Substitutions in a minibinder against a YolD-like family protein

The target, a YolD-like family protein from an unclassified Psychrobacillus, or possibly one domain of it: MMLPEHVSLLREYYEEVKKEPKPVLTEYDYVMISETLELAYTSKGDTKIKRWKNGHYIYNRGTIEEIDAKHRTIHLHDPFYLIPIKLEEIVDITIMD

The starting binder, a minibinder of 76 residues: HRLRRFSREFVERFLAIVRKAAAEGGRSPERRRELRELFRSSPEERRARRFVRVLLAFLAPVQDPGVAEVLEGAAQ

A model of the two together, with the target as the first chain:
């Protein structure tokens, strides 16, 4: 018979097993992502962001409306939402056009 | 039309100065001055300073404090 706490432990295990490894960024990656973030912000270009969060890749697309360096976040605007993204999650950024 | 990325030469010179600061243990008025001169040579000095502020924020968990001081001073 399975107790509630056993179900929680099993779920935690399965989520851990499905996780992707955290990517390791080089010095050059940090520089290129930072430059592209600045350019995307200044140009208001259509921008695609790849994030790693809690073992999973997440993709967002929109325009960078704000870079909050103090709080280490950016705000990405898609047609419906203003999405806060932590800098630490970003692993790639591409300006579309 | 699209705005330009920083040139390869700019990025390479920027990295060279940062690596020198790291090798010297940071806190270098000389490296800070070199960075400010590099930014001034850029067609868009304001964008260069913003780039550095973004980079500092991005690197905060992994950045050497002495190098961070040089970058902060140059971006002001």
């Amino acid at each position: 018979m399975m107790l509630p706490e056993h179900v929680s432990l099993l779920r935690e295990y399965y989520e851990e097993v499905k996780k992707e490894p955290k990517p390791v960024l080089t010095e050059y990656d940090y520089v290129m992502i930072s430059e592209t973030l600045e350019l995307a912000y200044t140009s208001k270009g259509d921008t695609k962001i790849k994030r790693w969060k809690n073992g999973h890749y997440i993709y967002n697309r929109g325009t960078i409306e704000e870079i909050d360096a103090k709080h280490r976040t950016i705000h990405l605007h898609d047609p419906f939402y203003l999405i806060p993204i932590k800098l630490e999650e970003i692993v790639d950024i591409t300006i579309m056009d | 039309h699209r705005l330009r990325r920083f040139s390869r030469e700019f990025v390479e010179r920027f990295l060279a100065i940062v690596r020198k600061a790291a090798a010297e243990g940071g806190r270098s008025p000389e490296r800070r001055r070199e960075l400010r001169e590099l930014f001034r040579s850029s067609p868009e000095e304001r964008r260069a300073r913003r780039f550095v502020r973004v980079l500092l924020a991005f690197l905060a968990p992994v950045q050497d404090p002495g190098v961070a001081e040089v970058l902060e001073g140059a971006a002001q």

The site ran along the target helix from E27 to S43, with neighbouring residues including I67, A69, R72 and L87. Binder helix 3 laid F51, V54, L55 and F58 against this surface, while its R47 and R50 formed salt bridges with target E38. Binder helix 1 reached target E27 and V31, and the binder's N-terminal loop met target E35 and L39.

Every structure and binding outcome here came from computation, not experiment. Each variant was made from, and compared with, the parent sequence, meaning the best design up to that point.

1. With A57->I and P61->F, the binder ended up with worse predicted binding. Binder A57 had touched target A69 and made a backbone hydrogen bond with target R72, where P61 also rested. The pose shifted, bringing I57 against target S34, L37, E38 and I67, and F61 against target Y30, I33, L37 and L87. The larger side chains seem to have displaced the helix onto surface that binder V54 and F58 had already covered.

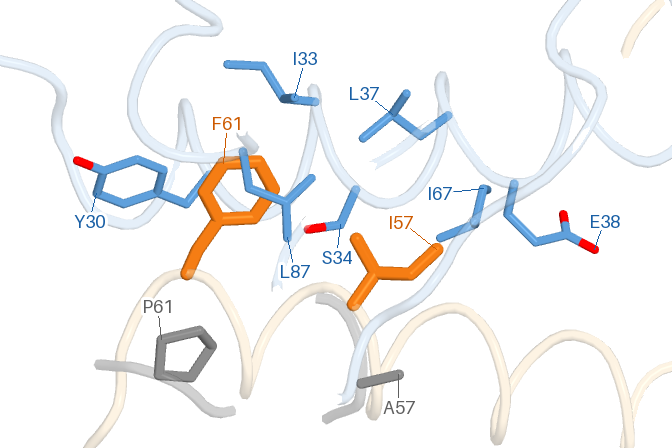
A57->I and P61->F near target Y30, I33, L37 and I67, with the old binder laid onto the new pose, old side chains in gray, new ones in orange and target residues in blue. Dashes in these pictures mark polar contacts in a single prediction; a bond that most other predictions lack is treated as absent in the text.

2. Predicted binding under V11->E and P61->A was severely impaired. Binder V11 had only grazed target Y28 and V31, whereas E11 put a negative charge beside target E35. A61 kept little of the proline's contact with target R72, and binder R19 lost its salt bridge to target E27. Repulsion between the glutamates was a plausible cause, though the proline's removal may have contributed.

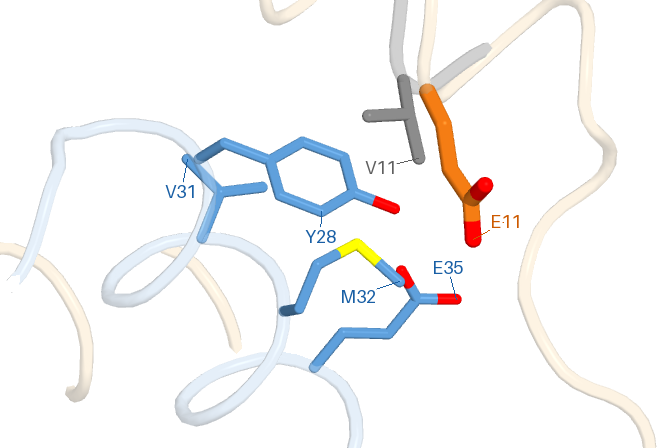
V11->E with target Y28, V31, M32 and E35.

3. When the binder took on Q63->L, the result was an improvement in predicted binding. Neither glutamine nor leucine at this loop position held a lasting contact with the target, and elsewhere binder R5 merely let go of target L39. The contacts did not explain the gain. L63 was carried forward in the parent sequence.

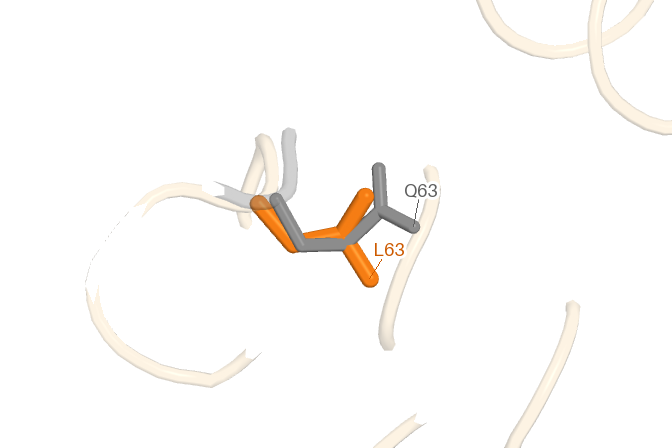
Q63->L, with no target residue near enough to be drawn.

4. After V54->S, the binder was predicted to bind much more loosely. The valine had nestled against target S34, L37 and I67. Serine gave this up for a hydrogen bond to target E38, which lost its salt bridge with binder R47. Because this substitution came alone, it offered good evidence that a small hydroxyl side chain could not replace nonpolar contact on this patch.

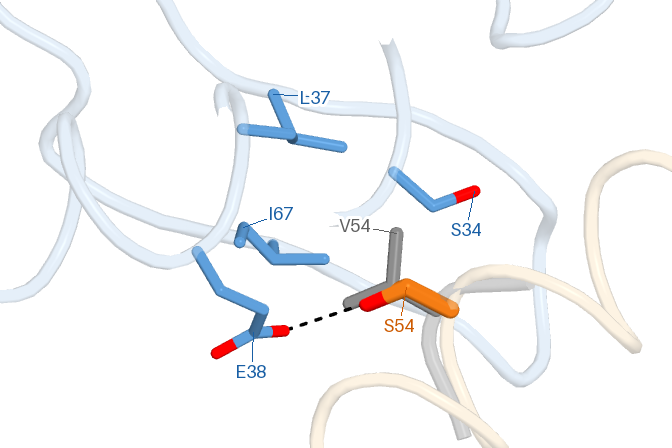
V54->S with target S34, L37, E38 and I67.

5. Against the parent sequence, the variant with R50->I and F58->Y roughly tied on predicted affinity. Binder I50 still touched target E38 but lacked the arginine's salt bridge and its hydrogen bond to target T42. Y58 kept the phenylalanine's contacts with target Y30, I33 and L87 and added a hydrogen bond to the backbone of target I90. Either both changes mattered little or they offset each other, and neither was kept.

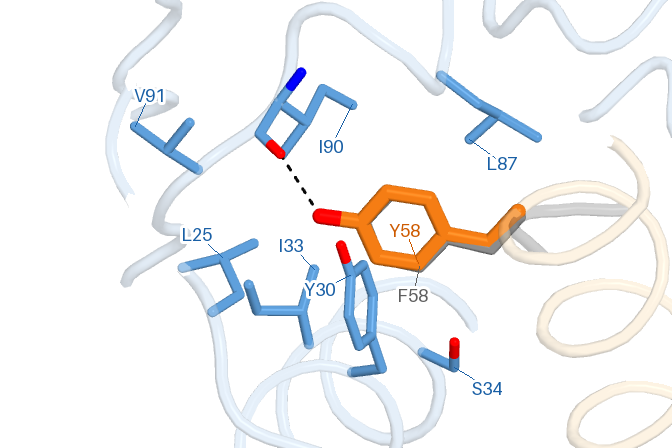
F58->Y with target Y30, I33, L87 and I90.

6. As for L15->A and F58->W, the binder ended up with far worse predicted binding. Alanine no longer reached target V31 as binder L15 had. W58 retained target Y30, I33 and L87 and added I90, but the backbone hydrogen bond to target R72 disappeared, and binder V54 slipped off target L37. The bulky indole may have unseated helix 3, or the alanine may have loosened helix 1.

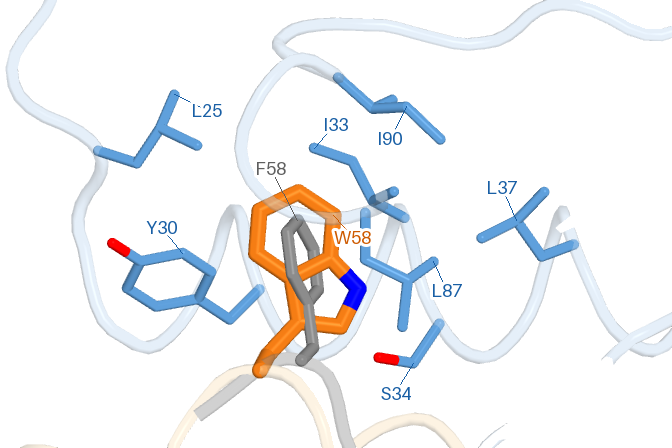
F58->W with target Y30, I33, L37, L87 and I90.

7. Predicted binding under F58->L was preserved. Binder L58 met the same target residues as phenylalanine, Y30, I33 and L87, and kept the backbone hydrogen bond to target R72. This suggested that the pocket needed a well-fitting hydrophobic side chain but not necessarily an aromatic ring. The parent sequence retained F58.

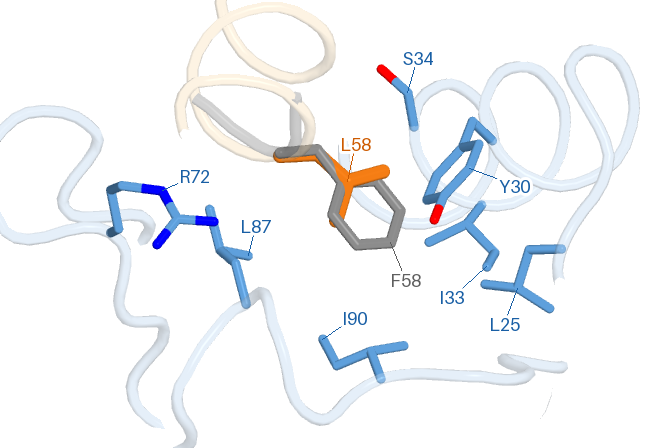
F58->L with target Y30, I33, R72 and L87.

8. Giving the binder L3->M and V54->N resulted in a large loss of predicted binding. Binder M3 kept the leucine's contacts with target L39 and T42 but not S43. N54 behaved as serine had, leaving target S34, L37 and I67 to hydrogen-bond with target E38, and again binder R47 lost its salt bridge. That repetition made position 54 the likelier cause.

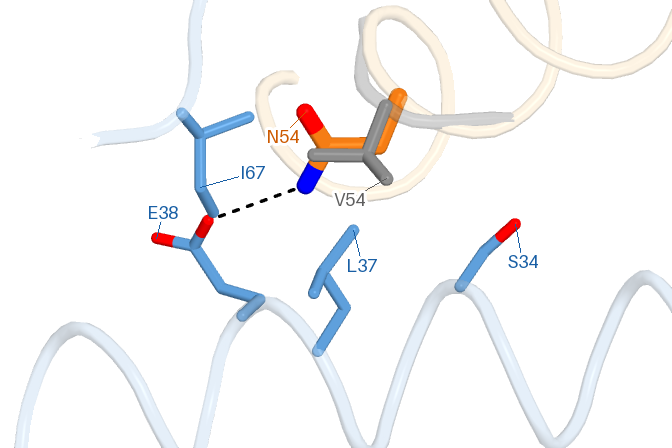
V54->N with target S34, L37, E38 and I67.

9. After V54->I and L55->A, the binder was expected to bind more tightly. Binder I54 kept target S34, L37 and I67 and extended to E38. A55 gave up the leucine's contacts with target Y30 and V31 but made a backbone hydrogen bond with target S34, which binder F58 now touched too. Enlarging one side chain while trimming its neighbour may have seated the helix more snugly, although neither was tested alone. Both entered the parent sequence.

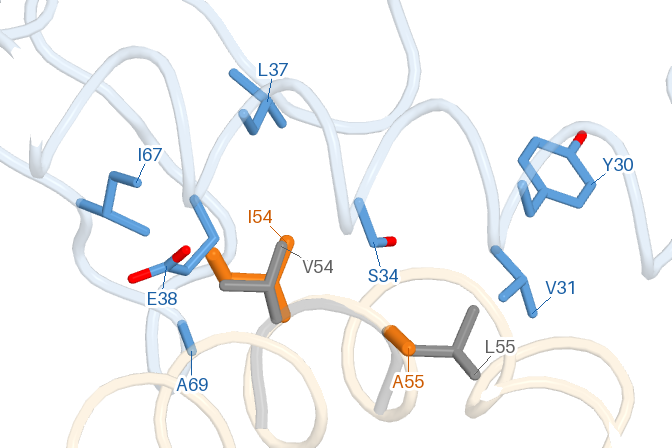
V54->I and L55->A with target Y30, V31, S34, L37, E38 and I67.

10. The variant with F6->Y and F14->Y lost heavily to the parent sequence on predicted affinity. Binder F6 had lain against target E35 and made a backbone hydrogen bond with it, while F14 had touched target V31. Neither tyrosine stayed in contact with the target. A hydroxyl is costly to bury without a partner, so one or both may have disturbed how the loop and helix 1 sat.

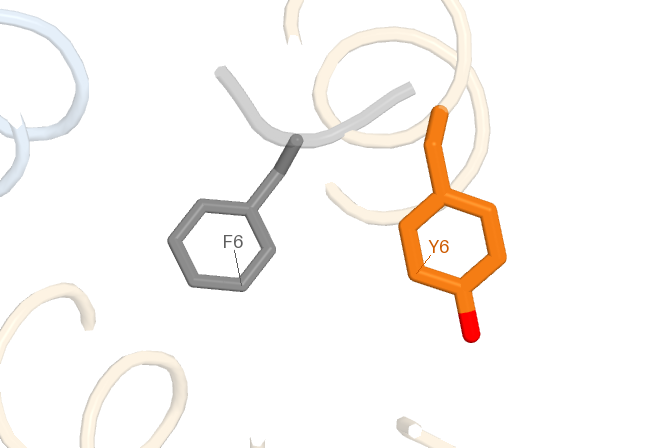
F6->Y, with the old binder laid onto the new pose and no target residue near enough to be drawn.

11. With I54->T and L59->K, the binder ended up with about the same predicted binding. Binder T54 held target S34 and I67 but released L37 and E38. K59 only brushed target E27, where leucine had covered both E27 and Y30. Unlike serine and asparagine, threonine has a methyl group and a valine-like shape, which probably preserved enough of the fit. Neither substitution was kept.

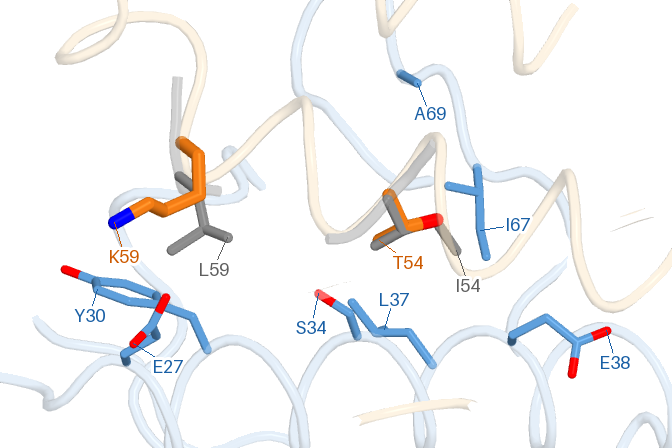
I54->T and L59->K with target E27, Y30, S34, L37, E38 and I67.

12. Predicted binding under R19->I and R47->E was greatly impaired. Binder R19 had paired with target E27, and R47 with target E38. I19 fell out of contact, while E47 remained against target E38 with the same charge. Binder R5 also moved from target E35 toward E38. Removing positive charge and adding negative charge probably suited this acidic helix poorly, though the two effects could not be separated.

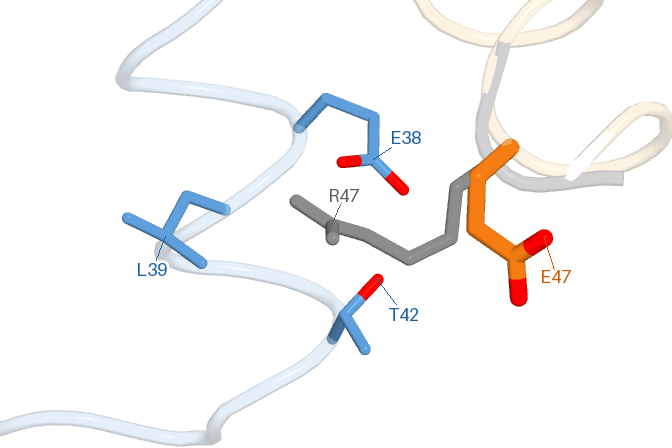
R47->E with target E38, L39 and T42.

13. When the binder took on R5->V and A57->M, the result was a steep loss of predicted binding. Binder R5 had formed a salt bridge with target E35, hydrogen-bonded to target T36 and touched target L39. Valine managed only a backbone hydrogen bond with E35, and binder L3 left target T42 and S43. M57 added contacts with target I67 and L87, but these, and a new salt bridge from binder R4 to target E35, evidently did not compensate.

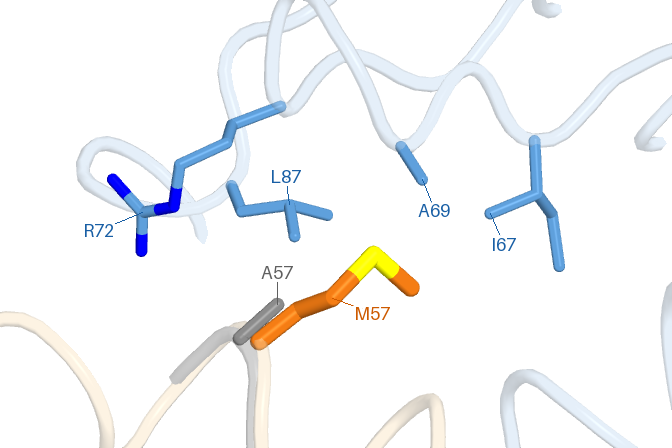
A57->M with target I67, A69, R72 and L87.

14. After R50->A and I54->S, the binder was predicted to bind far more loosely. Its placement was too uncertain for new contacts to be read. In the parent sequence, binder R50 had engaged target E38, Y41 and T42, and I54 had covered the patch around target L37 and I67. Serine at 54 had already been damaging alone, so the alanine's share remained unknown.

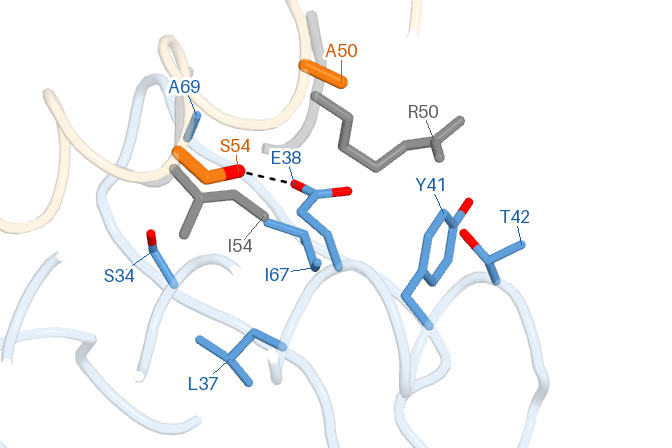
R50->A and I54->S with target L37, E38, Y41, T42 and I67.

15. Against the parent sequence, the variant with R19->Q and I54->L came out about level on predicted affinity. Binder Q19 made only glancing contact with target E27, in place of the salt bridge. L54 kept the isoleucine's partners and also reached target L87. Unless leucine masked a loss, the salt bridge at 19 was dispensable, which pointed toward R47->E as the larger problem in variant 12. The parent sequence stayed unchanged.

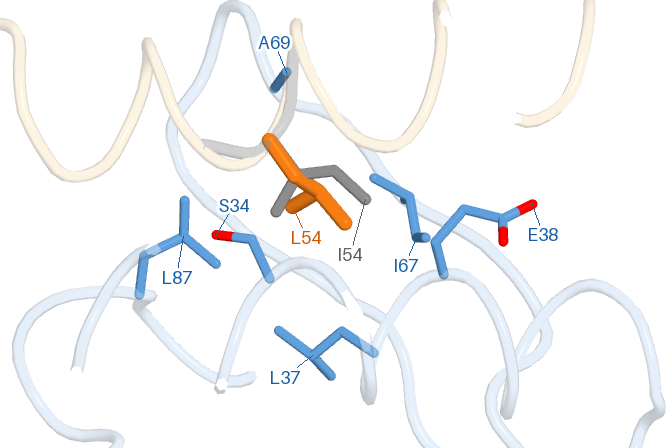
I54->L with target S34, L37, E38, I67 and L87.

16. As for R47->S and F58->I, the binder ended up with weaker predicted binding. Binder S47 replaced the salt bridge to target E38 with a hydrogen bond. I58 kept target Y30 and L87 but lost I33, S34 and L37. Since leucine had been tolerated here, isoleucine's branching near the backbone may have fitted less well, but the missing charge at 47 could also explain the result.

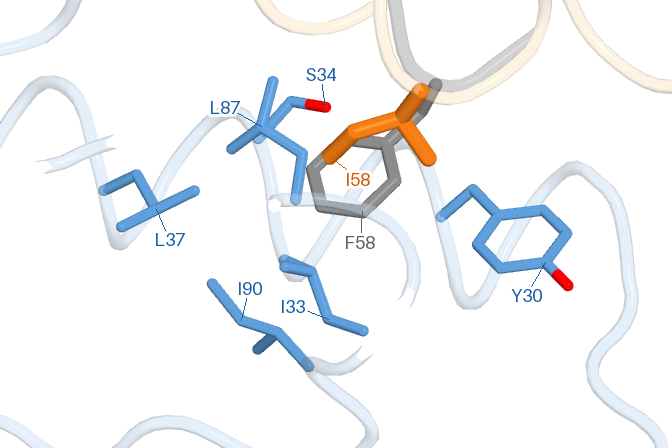
F58->I with target Y30, I33, S34, L37 and L87.

17. Predicted binding under V62->R and A68->V was improved. Binder V62 had held no lasting contact, whereas the longer R62 lay against target Y30 and hydrogen-bonded to it. Binder position 68, in helix 4, stayed clear of the target either way. The arginine offered the more visible explanation, although it was not tested alone. Both substitutions were carried forward.

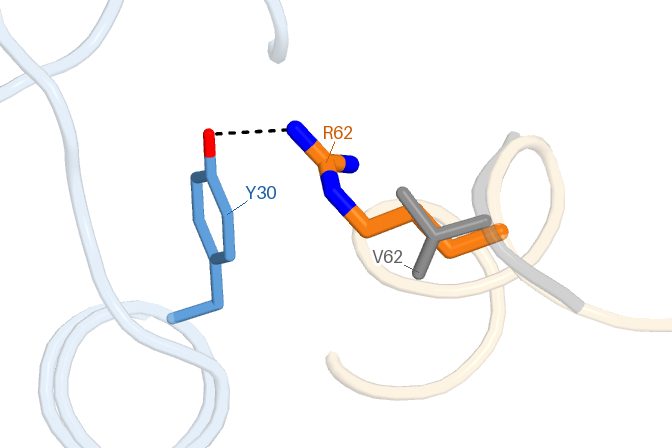
V62->R with target Y30.

18. Giving the binder R5->Y resulted in a large loss of predicted binding. Tyrosine still touched target L39 but lost the salt bridge to target E35 and the hydrogen bond to target T36. Binder L3 left target T42 and S43, as it had with valine at 5, and binder R62 lost its hydrogen bond to target Y30. This lone substitution suggested that the arginine's charge and reach anchored the loop.

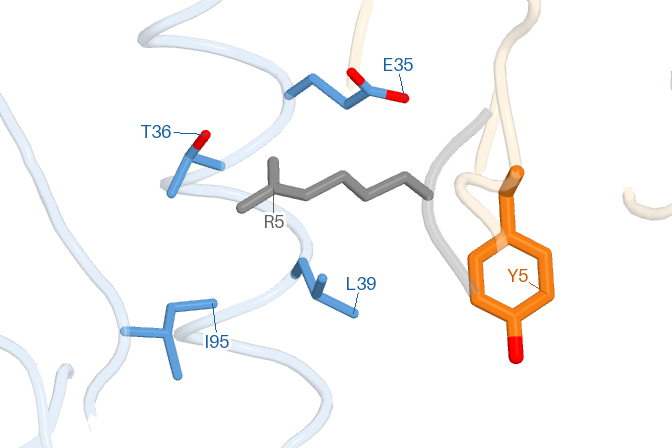
R5->Y with target E35, T36, L39 and I95.

The best design overall was variant 17, carrying V54->I, L55->A, V62->R, Q63->L and A68->V. It was predicted to bind far better than the starting binder, with a confidently modelled interface.

Its sequence: HRLRRFSREFVERFLAIVRKAAAEGGRSPERRRELRELFRSSPEERRARRFVRIALAFLAPRLDPGVVEVLEGAAQ

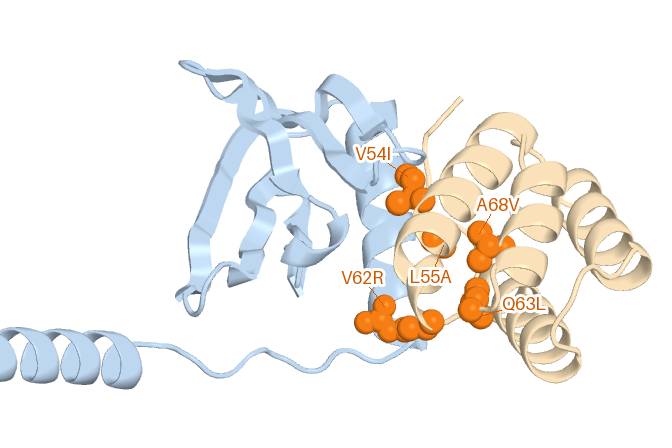
The final complex, with the target in pale blue, the binder in pale orange and side chains that differ from the start as orange spheres.

For this target, the predictions favored a hydrophobic centre on binder helix 3. Position 54, over target S34, L37 and I67, suited isoleucine, valine or leucine and tolerated threonine, but not serine or asparagine. Position 58, against target Y30, I33 and L87, suited phenylalanine or leucine, and apparently tyrosine. Tryptophan and isoleucine there appeared only in losing pairs, as did larger residues at 57 and replacements for P61. Alanine at 55 worked beside I54, while F51 lay across the target helix and was never varied.

Around that centre, the predictions favored positive charge facing the target's glutamates, most clearly binder R5 at target E35 and probably R47 at target E38. The salt bridges from binder R19 and R50 looked more negotiable. Binder R62 against target Y30 appeared useful, and L63 helped for reasons the contacts did not show. On the weaker evidence of paired substitutions, the predictions also favored keeping binder F6, F14 and L15, and avoiding acidic residues at 11 and 47, where they would face target E35 and E38.